# Mutating an antibody Fv against arsenate reductase

The target is arsenate reductase (glutaredoxin) from Gammaproteobacteria.

Target sequence: MKIYFNPNCSKCRHAVAQLDENGTEYEVVRYLEDPISPAEVSDLIDMLADPLEDLVRKDQHFRDLGLVASDYLTKEAVVSLLSTHPKLMQRPIIVRDGVAAIARTPEKVEELAS

Starting Fv, with the heavy and light chains each numbered sequentially: VH: QVQLQESGGGLVNLGGSMTLSCVASGFTSFSSAMSWVRQTPEKTLELVAAIENNDGETYYPDTLKGRVTISRDNAKKTLYLQMSSLNFEDTALYYCARPLVFPLPFAYWGQGTTVTVSS VL: DIELTQSPPSLPVSLGDQVSISCRSSQSVLRSEGSSFLHWYLQKPGQSPKLVIYKVKNRFSGVPDRFSGSGSGTDFTLKISRVAAEDLGLYFCSQTVQYPWTFGSGTKLEIK

The predicted pose of the binder on its target:
């Protein structure tokens, strides 16, 4: 099991705390310190259970860059964006047994941990 | 490690009722989406009922609506299927099943429990 | 409901053969642009179904790389490059794009 993790994200910290409490083993991927390749982003998208557009954060940073949400509905567009702007990737992402999901709730973490 | 085990099948009279159970073990929790899937004697697979994680929404095919009920007891890690007004088309092997993560396909299946409807 | 039609219904083979199984959906199996929720199961005799491929081409954990999936639109294919004895059984495609989730008509892979 891998978790794509940002230490400044409360959802990431809660997910790790939940995994630790349950005794689940996992590897932390610090994708903001060690940037993930376009190929790795492409693999995440292929494994993703969630809608593709949910992988892109549409926060103030997204708006400050002048981006438009309707431009990021294809795999190629999302790979390009997240490879160059990794802070816009939604987190945490848990990968287990070749499956990836955005794990922002205790319930989603439980689904992936079991 | 992880296991799903169905029980409660058997012979039942036409128009009768029964409740199937599925006990989960080896999972860290029991709040995930769960389903009942049946396999007919012709080997056709059919979704019978589904219950989504935590919001509790349920789904029933139109042909079964009103005579089947899916429910669960999280403390017992047990999924239930209540069936009534049973007919010959309900004769099947009934599996409980769980996706790895919704809405991906079923990664975990039990061994099944057989329901046979007789006159 | 989304109907899934498989062909052939029976596929006699020799071990080591390359085989292909077809699945056609009656309508789109897209959940989002470029994301088809079309999957493959194998049911060995006397066993419950086991997941092989999910989302067209992703091999589930423990599935050998001789299994591959492809397709787009409404036409999908499961390929086995070198059939082994443990690959024999009943193959189902399935969709999880809308309720009811449905299963294909089945393809029996068996020895000649």

All structures and binding effects described here are computed predictions, not experimental measurements.

## Step 1: heavy L104Y

Heavy L104Y is predicted to bind far more weakly than the starting design. The leucine, in CDR-H3, rests against target A49 and V99, whereas the tyrosine variant cannot be placed reliably on the target. This small hydrophobic patch may have no room for a large ring with a polar tip. The starting design remains the running best.

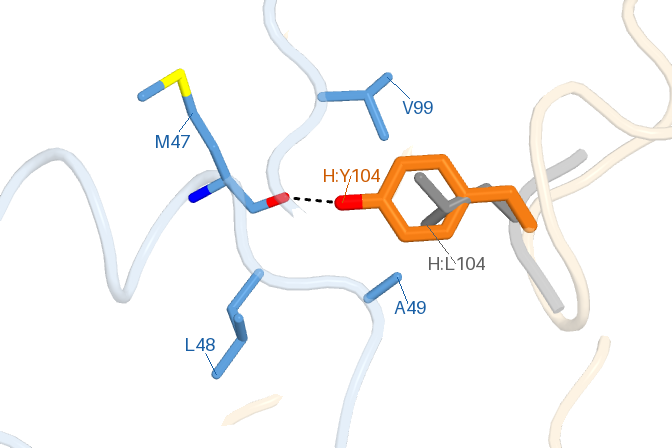
Heavy L104Y near target M47, L48, A49 and V99, with the old side chain gray, the new one orange and target residues blue. Dashes in these pictures mark polar contacts in a single prediction; the description keeps to bonds found in a majority of the models.

## Step 2: heavy N54D

Heavy N54D underperforms in silico and is dropped. In CDR-H2, the asparagine touches target E107 and hydrogen-bonds to it. Aspartate keeps no stable contact, probably because it sets one negative charge against another. A new contact between light F37 and target A49 does not compensate.

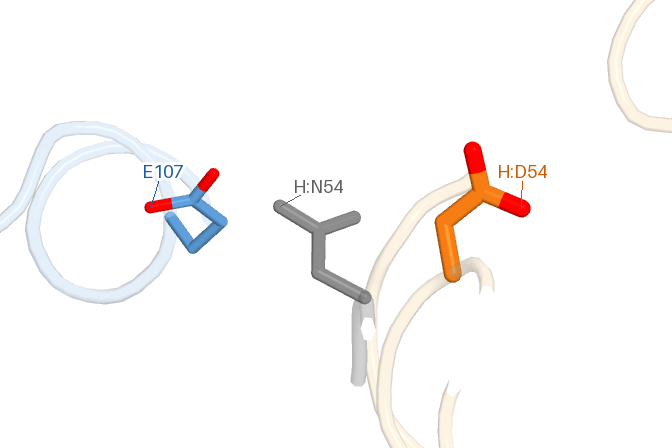
Heavy N54D beside target E107.

## Step 3: heavy L104F, heavy Y108M, light E33R

Combining heavy L104F, heavy Y108M and light E33R is expected to reduce affinity sharply. Originally, heavy Y108 grazes target S114 and light E33 lies against target T74, but the variant has no dependable bound structure to compare. Another ring in place of heavy L104 is a plausible culprit, although the three effects cannot be separated. None is kept.

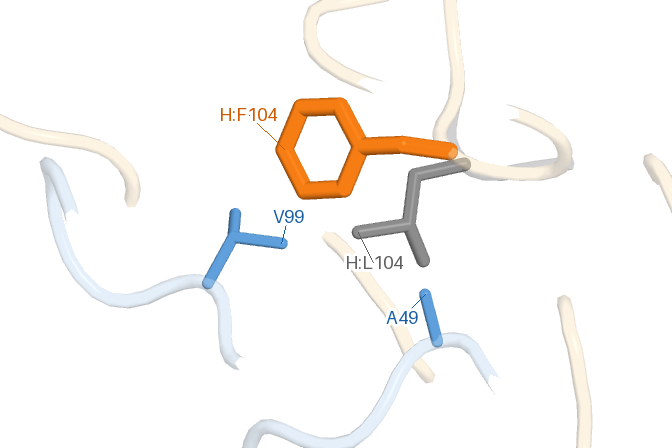
Heavy L104F with target A49 and V99.

## Step 4: heavy F27L, heavy S32H

Heavy F27L and S32H, both in CDR-H1, leave predicted affinity about level. The leucine sits more firmly against target S114 than the phenylalanine does. The histidine retains serine's contact with target E111 and adds a hydrogen bond to S114. Meanwhile, heavy N54 loses its hydrogen bond to target E107, so gains and losses may cancel. The running best is unchanged.

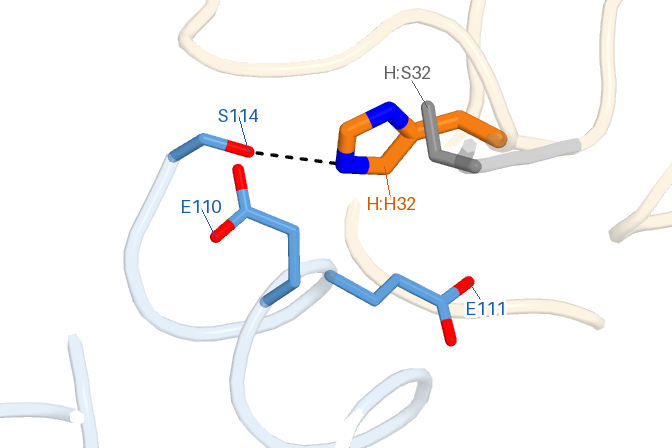
Heavy S32H among target E110, E111 and S114.

## Step 5: heavy T28A, heavy L100R, light F60Y

Heavy T28A, heavy L100R and light F60Y together come out far ahead in the prediction, giving a new running best.

In CDR-H3, heavy L100 touches only target V99. Arginine keeps that contact, reaches target L112, forms a salt bridge with D97 and hydrogen-bonds to the backbone of E111, L112 and S114. Its long, positively charged side chain suits this cluster of oxygen atoms, despite the like charge of nearby target R96.

Light Y60, in CDR-L2, lies against target D97 and V99, where phenylalanine only brushes D97. Heavy position 28 makes marginal contact with either side chain. Elsewhere, heavy V101 gains target E111 and light Y54 gains M47 and G98, while heavy S32 and N54 lose their hold on E111 and E107, respectively. The arginine shows the richest change, but this step alone cannot assign credit.

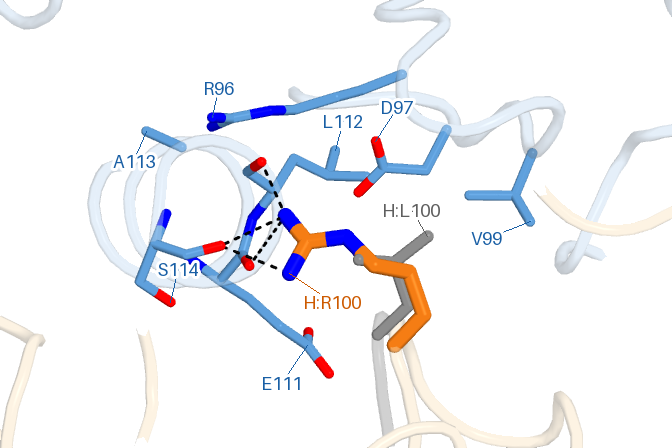
Heavy L100R with target R96, D97, V99 and E111 through S114.

## Step 6: heavy N54R, heavy L104P, light N58Q

With heavy N54R, heavy L104P and light N58Q, the Fv is predicted to bind much more weakly, and the set is discarded. No trustworthy complex emerges. Heavy N54 is by now peripheral, but proline shortens the hydrophobic side chain at heavy 104 and constrains the loop. Glutamine lengthens a CDR-L2 residue that hydrogen-bonds to the backbone of target D46. Either could disturb the fit.

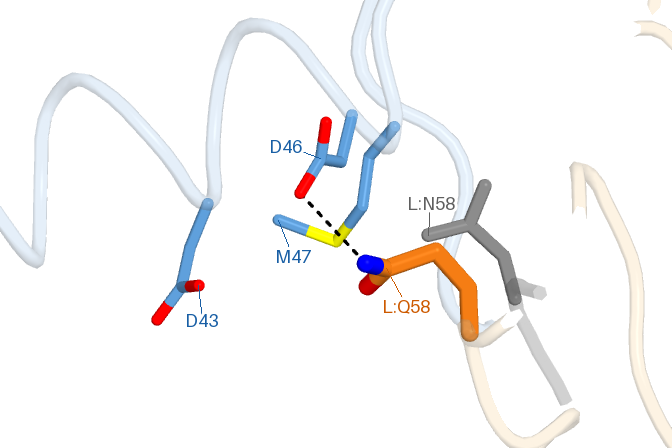
Light N58Q near target D43, D46 and M47.

## Step 7: light Y60F

Reverting light Y60 with Y60F makes little difference in silico. Phenylalanine stays against target D97 but loses V99, and heavy N53 picks up a hydrogen bond to target E111. The hydroxyl therefore seems dispensable and is unlikely to explain the gain in step 5. The running best keeps its tyrosine.

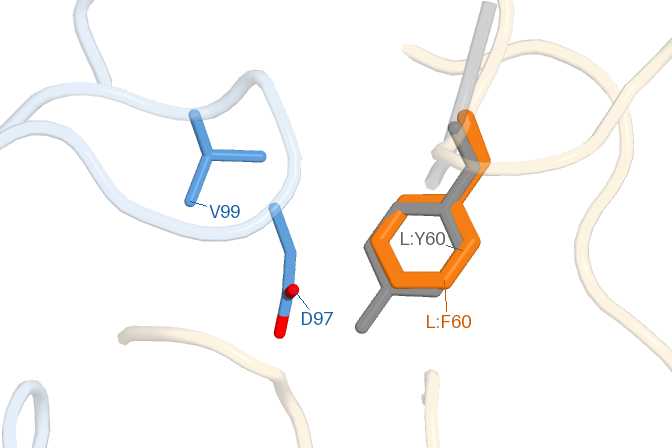
Light Y60F beside target D97 and V99.

## Step 8: heavy R100L, light S32D

The pair heavy R100L and light S32D falls far behind in the prediction and is not kept. The variant's position on the target is uncertain. Leucine cannot supply arginine's salt bridge or backbone hydrogen bonds. In CDR-L1, aspartate adds a negative charge where serine skims target P51, L52 and the acidic E53. Both mutations may contribute.

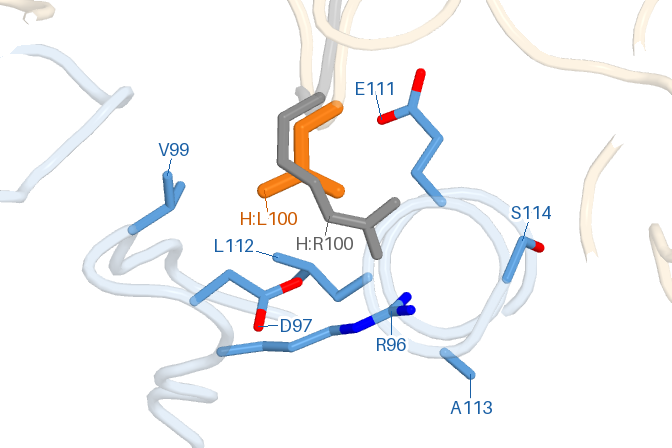
Heavy R100L with target R96, D97, V99 and E111 through S114.

## Step 9: light Y54R, light Y60F

Light Y54R with light Y60F is expected to reduce affinity greatly, so the running best stands. Light Y54, a framework residue, lays its ring against target M47, G98 and V99 and hydrogen-bonds to the G98 backbone. Arginine preserves only the hydrogen bond, and light F60 loses steady contact. Heavy F27, S29 and R98 also give up interactions, despite new ones from heavy A28 and light S32. Since Y60F alone is about neutral, losing the ring at light 54 is the likelier cause.

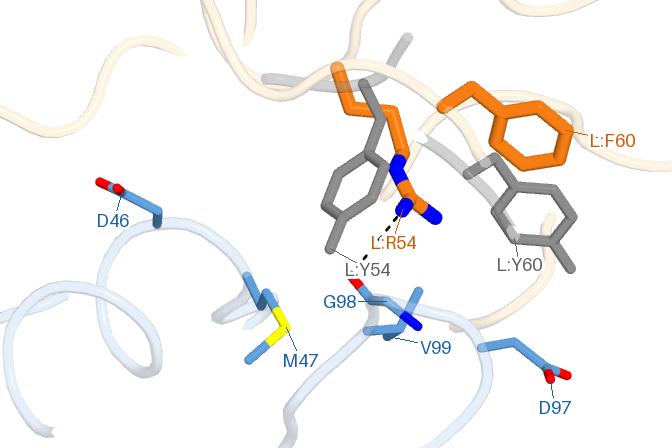
Light Y54R and Y60F with target D46, M47, D97, G98 and V99.

## Step 10: heavy L104Y, light Y60K

Heavy L104Y paired with light Y60K underperforms by a wide margin in silico, and neither is carried forward. The variant yields no reliable binding geometry. Lysine might complement target D97, but it removes the ring that lies on D97 and V99. L104Y is already very costly alone in step 1, so little can be learned about the lysine.

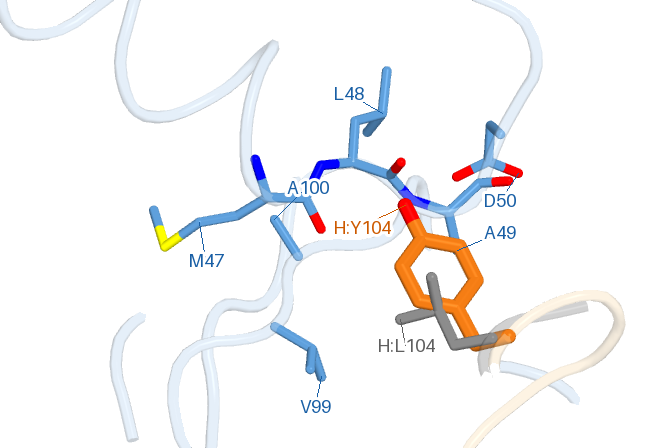
Heavy L104Y, with the variant laid onto the earlier design's pose, near target M47 through D50, V99 and A100.

## Step 11: heavy P103L

Heavy P103L is predicted to weaken binding severely and is set aside. The proline sits against target A49, and with leucine the complex is no longer modelled with confidence. Both residues are nonpolar, so shape probably matters here: proline is compact and may hold CDR-H3 in the conformation that presents its neighbors to the target.

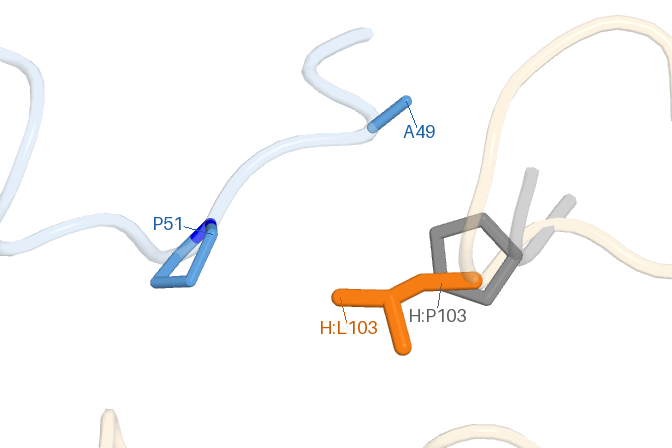
Heavy P103L next to target A49 and P51.

## Step 12: heavy S29R, heavy L104Q, light S61E

Heavy S29R, heavy L104Q and light S61E come out far behind in the prediction, leaving the running best in place. No credible bound arrangement is found. Heavy S29 normally hydrogen-bonds to target E110 through side chain and backbone, a close fit that arginine may crowd despite its favorable charge. Glutamine brings a polar group to the patch at target A49 and V99. Glutamate adds negative charge where light S61 shares a backbone hydrogen bond with target D97. Any of these could be responsible.

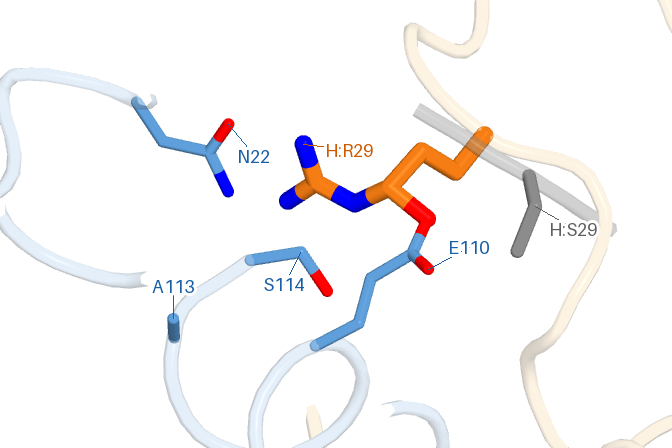
Heavy S29R near target N22, E110, A113 and S114.

## Step 13: heavy A28T, light S32F

Heavy A28T and light S32F are expected to enhance affinity, and the pair becomes the running best. The restored threonine hydrogen-bonds to target E110, which alanine only grazes. Phenylalanine turns serine's glancing contacts into packing against target D50 and P51, where the proline ring offers a good surface for an aromatic side chain. Heavy R100 also settles against target R96, while light Y54 loses some contact with G98. Either mutation, or both, may supply the gain.

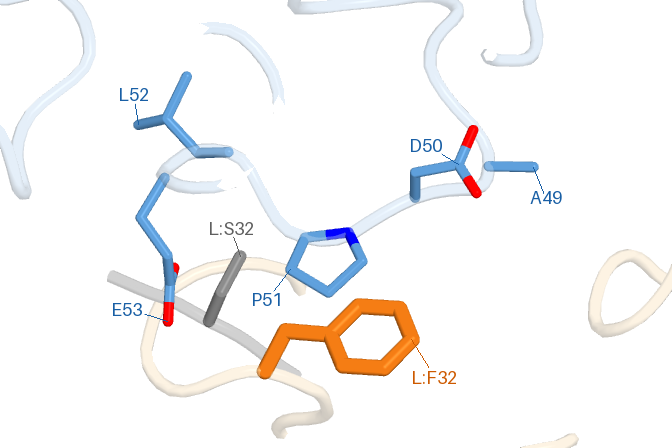
Light S32F along target A49 through E53.

## Step 14: light E33P

With light E33P, the Fv is predicted to bind more tightly, and this mutation is carried forward. The glutamate has no stable target contact at this stage, and proline only brushes target L52, E53 and L73, so contacts do not explain the improvement. Proline may stiffen CDR-L1 next to light F32, or removing a negative charge near target E53 may help.

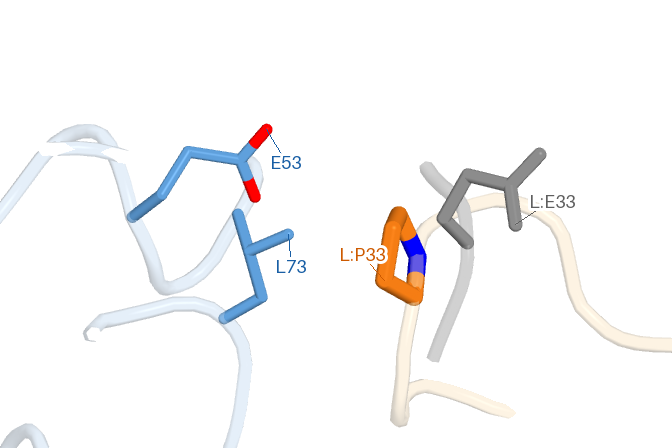
Light E33P near target E53 and L73.

## Step 15: light F32D

Light F32D comes out behind in the prediction, so phenylalanine stays. Aspartate still touches target P51 and gains a hydrogen bond to the L52 backbone, but it loses D50. Heavy R100 also loses its packing against target R96. The new hydrogen bond apparently cannot repay the loss of the ring and the added negative charge near target D50 and E53.

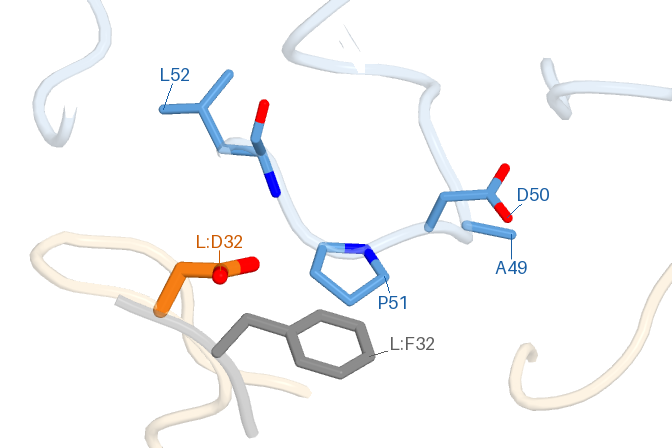
Light F32D along target A49 through L52.

## Step 16: heavy R100L

On its own, heavy R100L is expected to reduce affinity substantially, and the arginine is retained. Leucine still lies against target R96 and V99, but the D97 salt bridge and the hydrogen bonds to the E111, L112 and S114 backbone disappear. Light Y60 also slips off target V99. This isolated reversion points to the arginine as the main source of the gain in step 5, probably through its polar interactions.

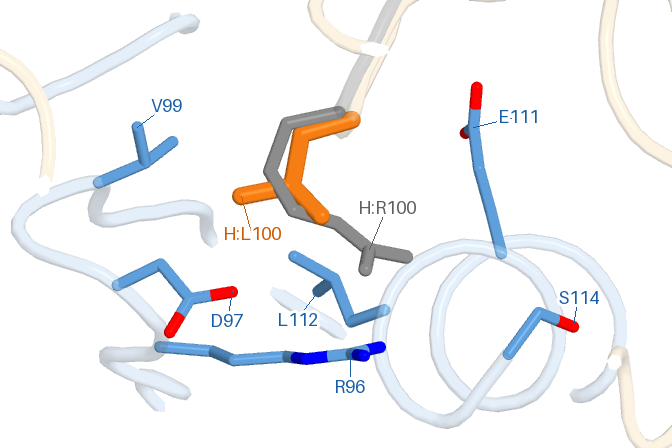
Heavy R100L with target R96, D97, V99, E111, L112 and S114.

## Step 17: heavy R98Q, light G34W

Heavy R98Q with light G34W underperforms badly in silico and is rejected. In CDR-H3, R98 hydrogen-bonds to target S114 and the E111 backbone, while the shorter, neutral glutamine makes no lasting contact. In CDR-L1, tryptophan merely trades glycine's faint contact with target L52 for one with L73. Heavy R100 regains target L112, to no net benefit. The lost hydrogen bonds are a likely cause, though replacing a flexible glycine could also strain the loop.

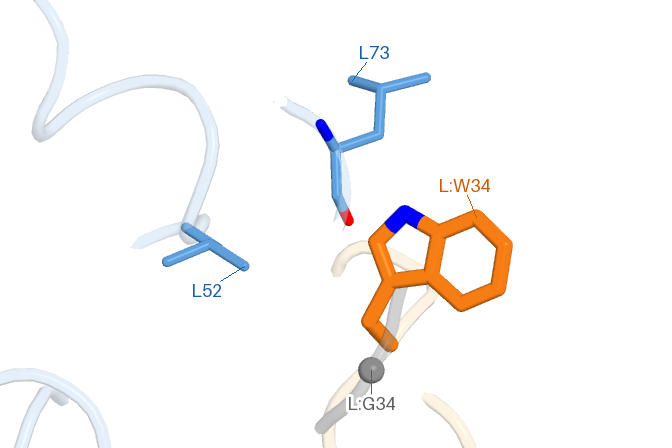
Light G34W near target L52 and L73.

## The final design

The overall best is the design from step 14, which is predicted to bind far more tightly than the start and has a confidently modelled interface. It carries heavy L100R and light S32F, E33P and F60Y.

Final sequences: VH: QVQLQESGGGLVNLGGSMTLSCVASGFTSFSSAMSWVRQTPEKTLELVAAIENNDGETYYPDTLKGRVTISRDNAKKTLYLQMSSLNFEDTALYYCARPRVFPLPFAYWGQGTTVTVSS VL: DIELTQSPPSLPVSLGDQVSISCRSSQSVLRFPGSSFLHWYLQKPGQSPKLVIYKVKNRYSGVPDRFSGSGSGTDFTLKISRVAAEDLGLYFCSQTVQYPWTFGSGTKLEIK

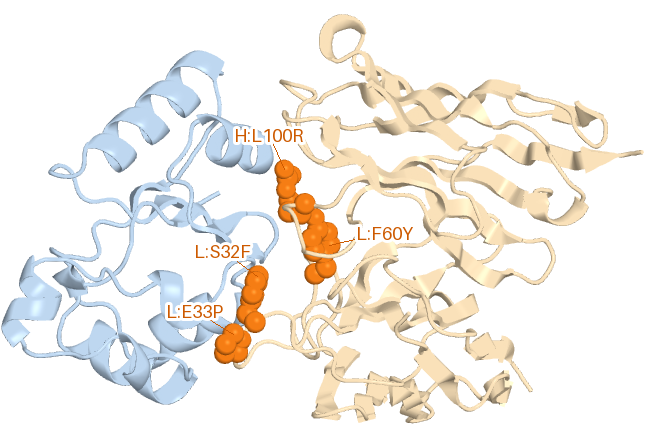
The whole final complex, with the target pale blue, the binder pale orange and side chains that differ from the start as orange spheres.

## What this target wants from a binder

The predictions favor a long, positively charged side chain at heavy 100, where arginine joins target D97 to the backbone at the target's C-terminus. Heavy R98 appears to support the same region, while the small hydroxyl residues heavy T28 and S29 engage target E110.

On the nonpolar surfaces, the models favor a close fit: heavy V101 against target A101, K108, E111 and L112, heavy P103 against A49, and heavy L104 against A49 and V99. Aromatic rings suit light 54, over target M47 and V99, and light 32, over P51. Tyrosine and phenylalanine serve about equally at light 60, and proline is preferred to glutamate at light 33. Light K55, K57 and N58 provide polar contacts around target D46, although none is tested alone.

The predictions disfavor aspartate near the target's acidic residues, as at heavy 54 and light 32, and leucine at heavy 100 or 103. Replacing heavy L104 also looks risky: every variant that does so fares far worse, though only tyrosine is tested by itself.